Client: The site on heat shock protein 15 mixes acidic side chains, an arginine and small hydrophobic patches across strands, loops and helices. How can an antibody cover the greasy parts while giving the polar groups partners to replace the water they lose?

The target sequence is: MSEQVRLDKWLWAARFFKTRGMAQKAIDGGKVHYNGARTKVSKIVEPGALLALPQGWDRVEVEIIDVSDKRRGASEAQALYRETPASIERRTREAEIRRMDKSMQPPKGRPDRRARRDIQNFQRHQHDDS

The starting antibody Fv is: VH: QVQLQQSDAELVKPGASVKISCKASGYSFTSSLMHWVKQKPEQGLEWIGYIITNKGKTKYNEKFKGKATLTADKSSSTAYMQLNSLTSEDSAVYFCKMWGFGYWGQGTTLTVSS VL: DIVMTQSQKFMSTSLGNRVSVTCKASQNINKYLAWFQQKPGQSPKTLIYSASTRESGVPDRFTGSGSGTDFTLTINNVQSEDLAEYFCQQFASSPRTFGGGTKLEIK

This is the structural model for those sequences.
Amino acid sequence: MSEQVRLDKWLWAARFFKTRGMAQKAIDGGKVHYNGARTKVSKIVEPGALLALPQGWDRVEVEIIDVSDKRRGASEAQALYRETPASIERRTREAEIRRMDKSMQPPKGRPDRRARRDIQNFQRHQHDDS
Amino acid sequence: QVQLQQSDAELVKPGASVKISCKASGYSFTSSLMHWVKQKPEQGLEWIGYIITNKGKTKYNEKFKGKATLTADKSSSTAYMQLNSLTSEDSAVYFCKMWGFGYWGQGTTLTVSS
Amino acid sequence: DIVMTQSQKFMSTSLGNRVSVTCKASQNINKYLAWFQQKPGQSPKTLIYSASTRESGVPDRFTGSGSGTDFTLTINNVQSEDLAEYFCQQFASSPRTFGGGTKLEIK
């Protein structure tokens, strides 16, 4: 018997939201897309599906890798999904545009280590927008 | 760059088994879906199934249950597909692909001939 | 099983033209559709997923559209390297199924 996990619970288990209530609000508000379309909190998630959702300043797209209804540590949560190459490219380009736009006079020559790490870090800092 | 390198072409007799490999490099293997696809020139493309590489969970097209067995070896970053009880209908090119949509192996040609 | 139909098996066009490859699903698949390109002698390459999202590295002259049962891959400003076969695939239901393909020739 395969495990059936609702989208709201999966998003909580994967640490995109601190609570299921926050996940439910994001889904009901149309902020979460499942395979390119708006969806419902009760959607049963499947490996290989694509989720698009807000994370801080960015909108990210992830592939669901595995299904779990248990909220464990950060490394276990990160194993449940993987950001798509298209999402990484878009976020990196948009972050570079924001950095250039803010820095009419940027700090001299410093590498932008933050831009290279944004993908890994946003998953640990799910924010309650309420 | 992510690359999926598949094992070489195989020529085998009916009734035998074969194990096709797909080695991933340039990306983490352990949190991935690895799909397998069969292609015959006149019958097009068929999805065989996937394996979740970190836990070994699988899902199969019912048409291929009993024919194909998917496994993965995390230590070598390699996925495998075993095909059993081969017949001429199994002659095809087989592809692995990662991330459902993104990266494809080069294909492995299987010829089943008496 | 969901049947994916590509009604045109062959298409021919000239450089710089716009062509549309169509794909019809036997039932509503929402936006759960991908497009692949396969050049002669090569493995398939993903172009579009979720009906309209371009894969990393795919030129913007490739666009996907549609929802429900009717889907279109549009190639603008056709180039010589676009000589290929184009397949759709649904991922709404198991088993995932492919269309029969459309071969595009460039004059």

Consultant: We can take it mutant by mutant, comparing each with the running best. All structures and binding changes here are a model's predictions, not observations. Numbering is sequential along each chain rather than by an antibody scheme. Antibody positions are labelled heavy or light, and other numbered residues belong to the target.

Client: What comes of swapping heavy tyrosine 27 to isoleucine and heavy lysine 55 to arginine?

Consultant: Computed binding goes up, and this mutant becomes the running best. Heavy Ile27 rests against target Arg82, as the tyrosine does. Heavy Lys55 forms a salt bridge with Asp66, whereas arginine lies against Asp66 and bridges to Glu3 as well. Its broad charged group may suit the paired acids, though neither swap is tested alone. Heavy Ser31 also gains contact with Ala79.

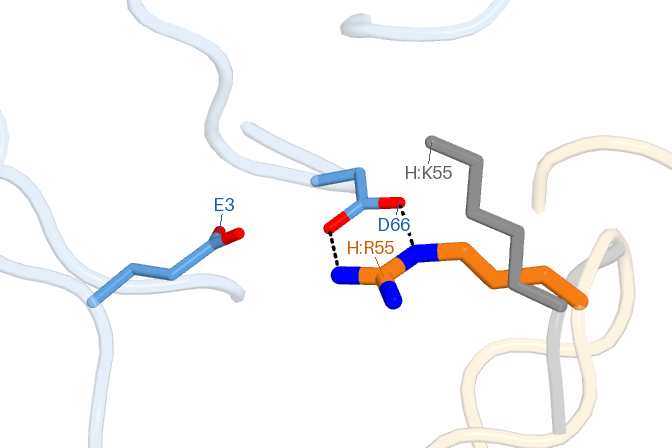
Heavy lysine 55 to arginine, with the old side chain gray, the new one orange, and target Glu3 and Asp66 blue. Throughout, dashed lines are the polar contacts of just the one model drawn; a bond that most other predictions lack is treated as absent in the text.

Client: And heavy arginine 55 to lysine, with heavy tyrosine 103 to arginine?

Consultant: That mutant is far less likely to bind, by the model. The lysine keeps Asp66 but loses Glu3, and heavy Arg103 finds nothing to replace the tyrosine's contact with Pro85. Either loss could contribute, and neither swap is kept.

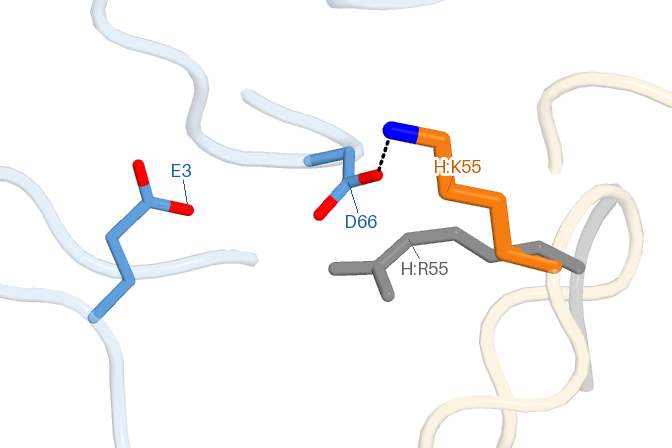
Heavy arginine 55 to lysine, beside target Glu3 and Asp66.

Client: What about heavy lysine 57 to glutamate, light tyrosine 49 to leucine, light glutamate 55 to valine and light phenylalanine 91 to glutamine?

Consultant: Computed binding goes down sharply. In the running best, light Tyr49 covers Leu50, Glu61 and Ala86 and hydrogen-bonds to Glu61, while light Phe91 meets Asn35. Heavy Lys57 only grazes Glu3, and light Glu55 grazes Ala86. The mutant cannot be placed reliably on the target, so there are no new contacts to explain the drop.

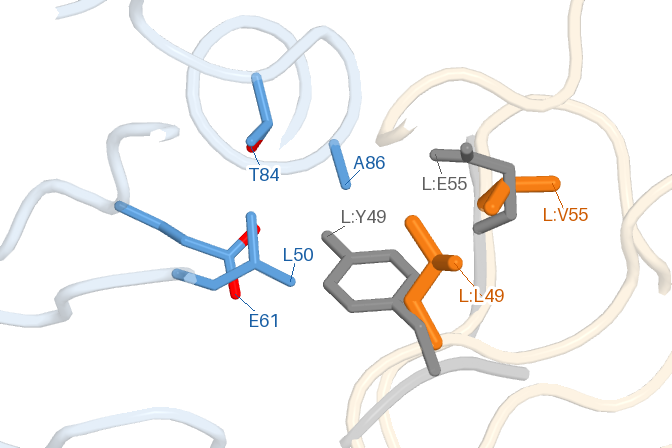
Light tyrosine 49 to leucine and glutamate 55 to valine, overlaid on the earlier pose with target Leu50, Glu61, Thr84 and Ala86.

Client: Suppose we take heavy isoleucine 27 to glutamate, heavy serine 31 to glutamine, heavy serine 32 to methionine and light phenylalanine 91 to threonine.

Consultant: Computed binding stays about level, so the running best stands. Heavy Gln31 trades the serine's contact with Ala79 for hydrogen bonds to the backbone of Gln78 and Tyr81, and it engages Arg82, as does heavy Met98. However, heavy Met32 loses a hydrogen bond to Arg82, heavy Glu27 leaves that residue, and light Thr91 leaves Asn35. Gains and losses may cancel.

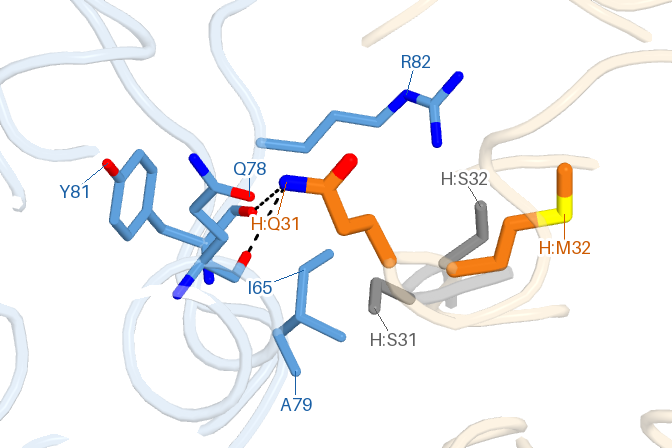
Heavy serine 31 to glutamine and serine 32 to methionine, near target Ile65, Gln78, Ala79, Tyr81 and Arg82.

Client: How do heavy lysine 59 to asparagine and light tyrosine 49 to lysine fare?

Consultant: By the model, the mutant is about as likely to bind, and it is not adopted. Light Lys49 still lies against Leu50 and replaces the hydrogen bond to Glu61 with a salt bridge, though it loses Ala86. A carbon chain with a charged tip may stand in for a ring with a hydroxyl. Heavy Asn59 gives up only a faint touch on Glu46, and the backbone of heavy Gly100 gains a hydrogen bond to Glu63.

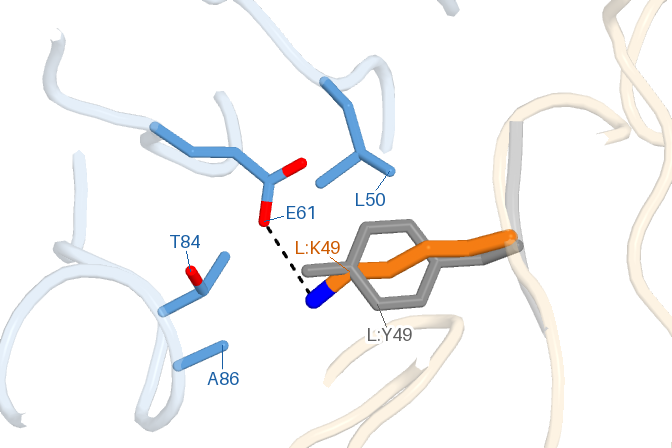
Light tyrosine 49 to lysine, among target Leu50, Glu61, Thr84 and Ala86.

Client: What about heavy serine 28 to tyrosine, heavy isoleucine 52 to asparagine, light tyrosine 32 to proline and light serine 94 to tyrosine?

Consultant: This mutant is more likely to bind, by the model, and all four swaps enter the running best. Heavy Tyr28 keeps its backbone hydrogen bond to Arg82 and adds packing there. Heavy Asn52 exchanges contact with Asp66 for a hydrogen bond to the backbone of Ile65. Light Tyr94 bonds to the backbone of Pro47, where serine has no stable partner. Light Pro32 keeps Asn35 but releases Tyr34.

Elsewhere, light Phe91 now meets Leu50, and light Arg96 bonds to the backbone of Gly48. Satisfying the target's exposed backbone plausibly helps, but no single swap can take the credit.

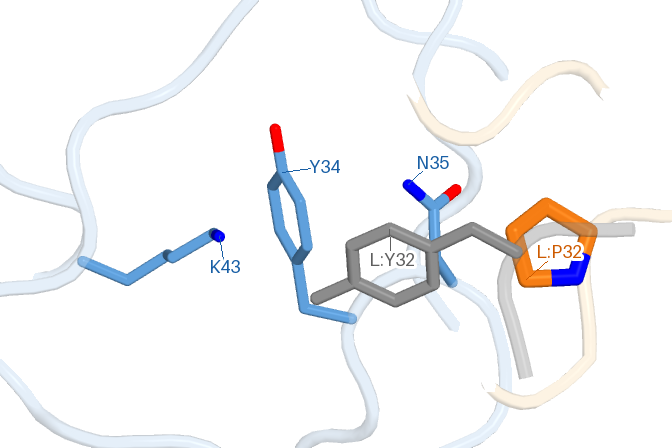
Light tyrosine 32 to proline, with target Tyr34, Asn35 and Lys43.

Client: And heavy tyrosine 50 to valine, heavy lysine 57 to arginine, heavy tryptophan 99 to methionine and light arginine 96 to threonine?

Consultant: Computed binding goes far down. In the running best, heavy Tyr50 sits on Pro47, heavy Lys57 pairs with Glu3 and Asp66, heavy Trp99 covers Glu63 and Thr84, and light Arg96 bonds to Gly48. The mutant docks differently: its valine meets target Met100, its arginine Met104, and its methionine Arg93, Glu96 and Ile97, while the threonine has no lasting partner. Removing several supports at once probably undoes the original fit.

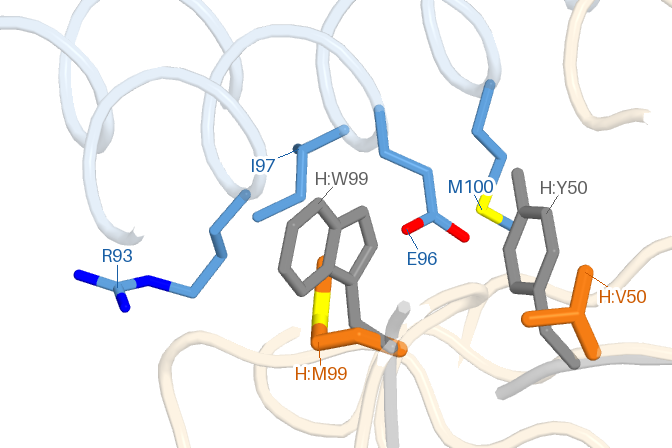
Heavy tryptophan 99 to methionine and tyrosine 50 to valine, with the old binder overlaid on the new pose by target Arg93, Glu96, Ile97 and Met100.

Client: What happens with light lysine 31 to glutamine and light phenylalanine 91 to glutamate?

Consultant: Computed binding hardly moves, and the running best stays. Light Gln31 lies against Gly36 just as lysine does. Light Glu91 loses Leu50 and only brushes Asn35, which suggests that the phenylalanine's hydrophobic contact is dispensable here.

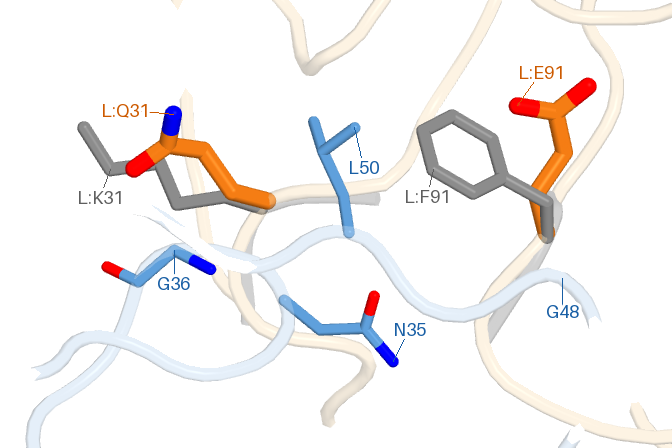
Light lysine 31 to glutamine and phenylalanine 91 to glutamate, near target Asn35, Gly36, Gly48 and Leu50.

Client: How about heavy tyrosine 28 to alanine with heavy lysine 57 to glutamine?

Consultant: The model finds it about equally likely to bind, so neither swap carries forward. Heavy Ala28 loses the ring's packing but keeps the backbone hydrogen bond to Arg82, and heavy Ile27 moves against that arginine, perhaps compensating. Heavy Gln57 gives up the salt bridges to Glu3 and Asp66, so these appear less important than they look.

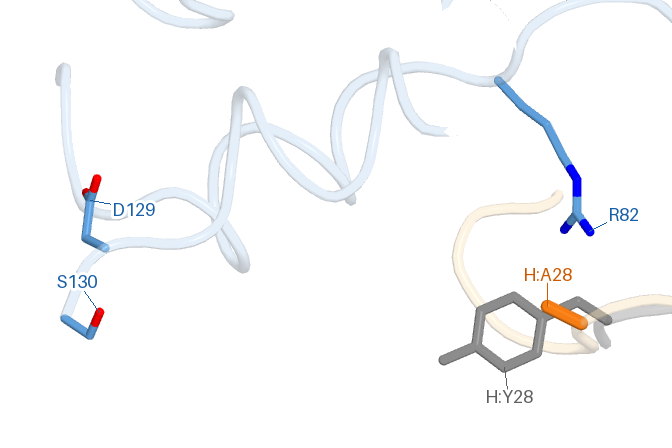
Heavy tyrosine 28 to alanine, with target Arg82, Asp129 and Ser130.

Client: Consider light asparagine 30 to aspartate, light proline 32 to tyrosine, light serine 56 to glutamate and light tyrosine 94 to leucine.

Consultant: That mutant is much less likely to bind, by the model. Light Leu94 has no hydroxyl and loses the bond to the Pro47 backbone. Light Glu56 loses serine's hydrogen bond to Glu89 and puts like charges near each other. Light Tyr32 regains Tyr34, while light Asp30 stays marginal, near Ala37. The lost bonds and the bulkier ring are all possible causes.

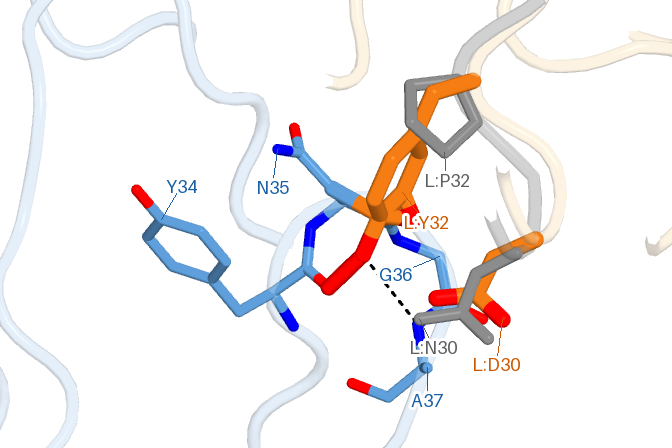
Light proline 32 to tyrosine and asparagine 30 to aspartate, beside target Tyr34, Asn35, Gly36 and Ala37.

Client: What if light proline 32 to tyrosine comes with light phenylalanine 91 to tyrosine?

Consultant: Again computed binding goes down steeply. Light Tyr32 keeps Asn35, and light Tyr91 shifts there from Leu50. Light Lys31 loses Gly36, and light Tyr49 loses both Ala86 and a hydrogen bond to Thr84. The two rings may crowd this loop and displace the light chain. Both mutants restoring light Tyr32 fare badly, which hints that proline fits this design better without isolating its effect.

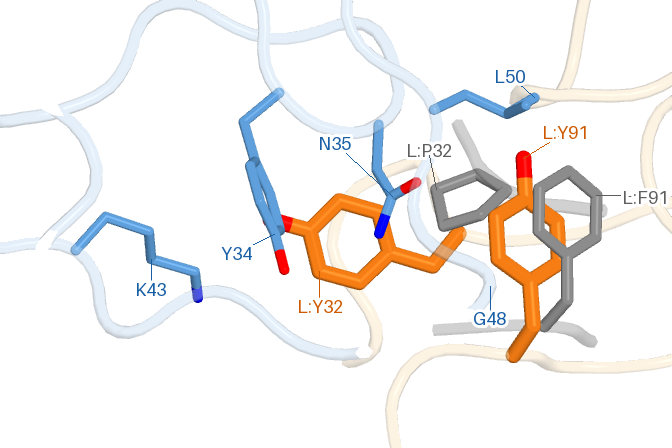
Light proline 32 to tyrosine and phenylalanine 91 to tyrosine, with target Tyr34, Asn35, Lys43, Gly48 and Leu50.

Client: And heavy leucine 33 to isoleucine, heavy arginine 55 to threonine, light lysine 31 to threonine and light phenylalanine 91 to isoleucine?

Consultant: Computed binding goes down. Heavy Ile33 preserves the contacts with Pro47 and Ile65, but the short, neutral heavy Thr55 cannot form the salt bridge to Asp66. Light Thr31 only skims Asn35 and Gly36, light Ile91 leaves Leu50, and light Tyr49 loses its bond to Thr84. The missing charge pair is a reasonable suspect among several.

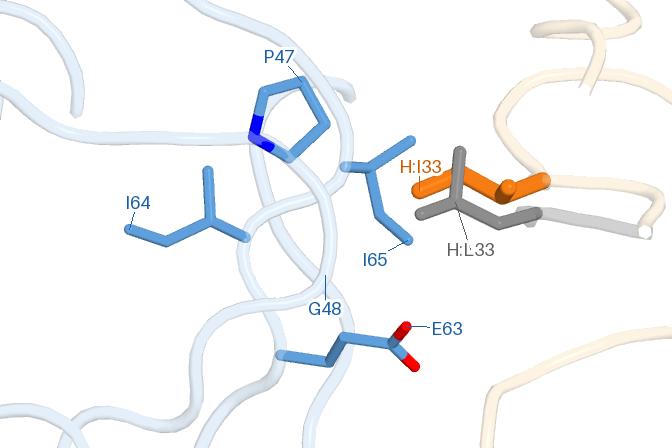
Heavy leucine 33 to isoleucine, near target Pro47, Gly48, Glu63, Ile64 and Ile65.

Client: What do heavy serine 31 to arginine and light serine 56 to lysine do?

Consultant: They leave computed binding roughly unchanged and are not kept. Heavy Arg31 settles against Gln78 and Ala79 with a backbone hydrogen bond to Arg82, where serine makes only glancing contacts. Light Lys56 loses the bond to Glu89 and forms no salt bridge despite its opposite charge. Light Tyr49 also loses its Thr84 bond, so the heavy chain's gains may offset the light chain's losses.

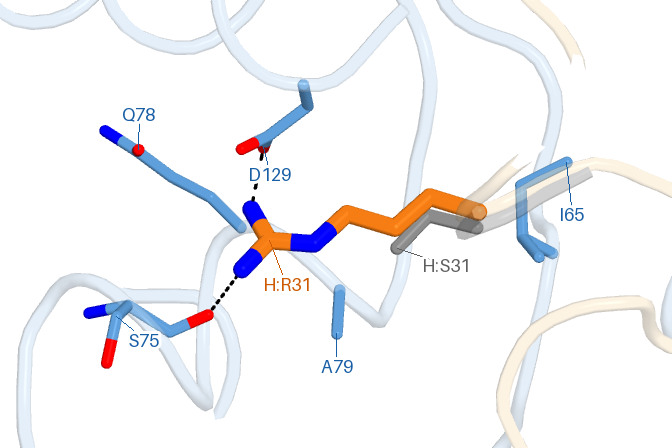
Heavy serine 31 to arginine, with target Ile65, Ser75, Gln78, Ala79 and Asp129.

Client: Take heavy serine 31 to threonine, heavy tyrosine 50 to valine, light lysine 31 to arginine and light phenylalanine 91 to serine.

Consultant: By the model, this mutant is less likely to bind. Heavy Thr31 gains firmer contact with Ile65, Ala79 and Arg82, and light Arg31 keeps Gly36. But heavy Val50 no longer reaches Pro47, light Ser91 leaves Leu50, and the bonds from light Tyr49 to Thr84 and light Arg96 to Gly48 disappear. Shrinking two aromatic residues together may loosen the fit around Pro47 and Gly48.

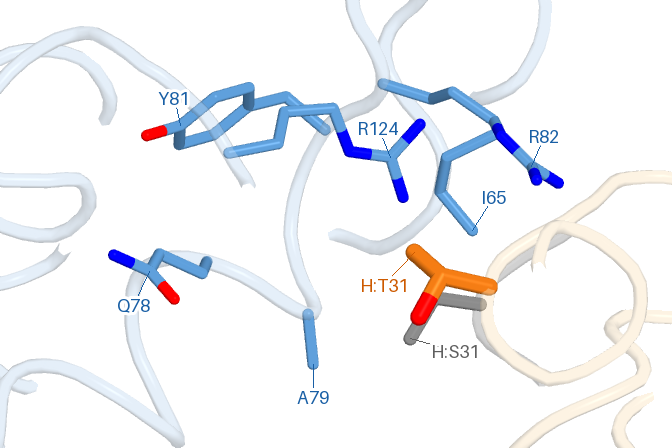
Heavy serine 31 to threonine, among target Ile65, Gln78, Ala79, Tyr81 and Arg82.

Client: What about heavy tyrosine 50 to tryptophan and heavy tyrosine 103 to arginine?

Consultant: Computed binding holds about steady, leaving the running best in place. Heavy Trp50 still covers Pro47, suggesting that either ring can serve, although light Tyr49 loses its Thr84 bond. Heavy Arg103 again has no stable partner, but in this design the tyrosine it replaces only grazes Pro85, so there may be little to lose.

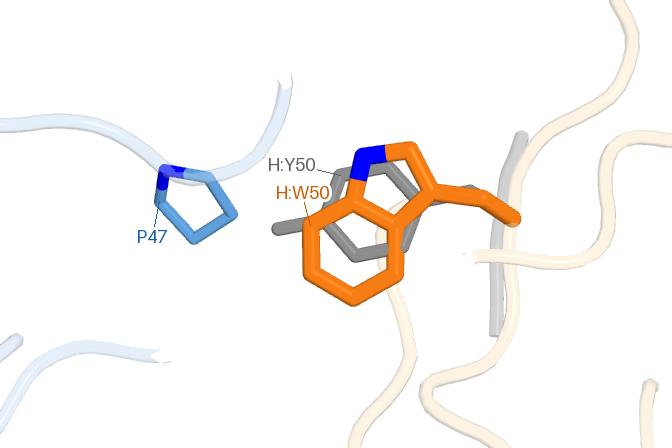
Heavy tyrosine 50 to tryptophan, beside target Pro47.

Client: Which design comes out best overall?

Consultant: The one carrying heavy Ile27, Tyr28, Asn52 and Arg55 with light Pro32 and Tyr94. By the model, it is far more likely to bind than the starting antibody, and its interface is predicted with confidence.

Its sequence is: VH: QVQLQQSDAELVKPGASVKISCKASGIYFTSSLMHWVKQKPEQGLEWIGYINTNRGKTKYNEKFKGKATLTADKSSSTAYMQLNSLTSEDSAVYFCKMWGFGYWGQGTTLTVSS VL: DIVMTQSQKFMSTSLGNRVSVTCKASQNINKPLAWFQQKPGQSPKTLIYSASTRESGVPDRFTGSGSGTDFTLTINNVQSEDLAEYFCQQFASYPRTFGGGTKLEIK

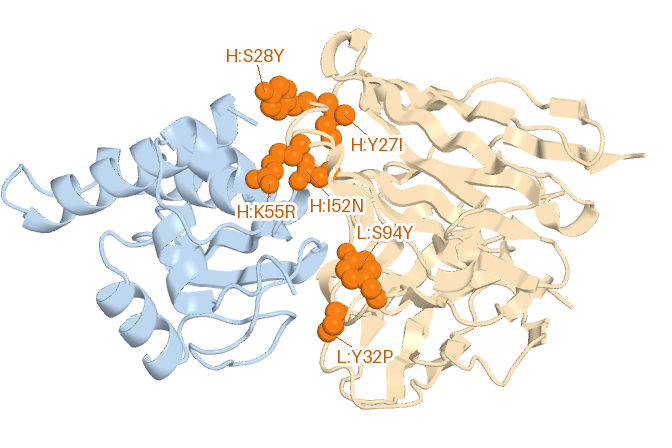
The final complex, with the target pale blue, the antibody pale orange, and side chains that differ from the start as orange spheres.

Client: So what does this target want from a binder?

Consultant: The predictions favor arginine at heavy 55 facing Asp66, an aromatic ring at heavy 50 over Pro47, and a hydrophobic side chain at heavy 33 against Pro47 and Ile65. They favor hydrogen bonds to the target's backbone from heavy Asn52, light Tyr94 and light Arg96, with compact proline at light 32. Heavy Trp99 covers Glu63 and Thr84, while light 49 suits tyrosine or lysine, which can reach both Leu50 and Glu61.

Target Arg82 is held partly by the antibody's backbone, which may explain the freedom at heavy 28 and 31. Heavy 57 and light 91 also accept some polar replacements. Since every swap comes with others, the cautions are inferences: avoid restoring tyrosine at light 32, placing an acid at light 56 near Glu89, shortening heavy 50 or 55, or stripping away several rings and backbone partners at once.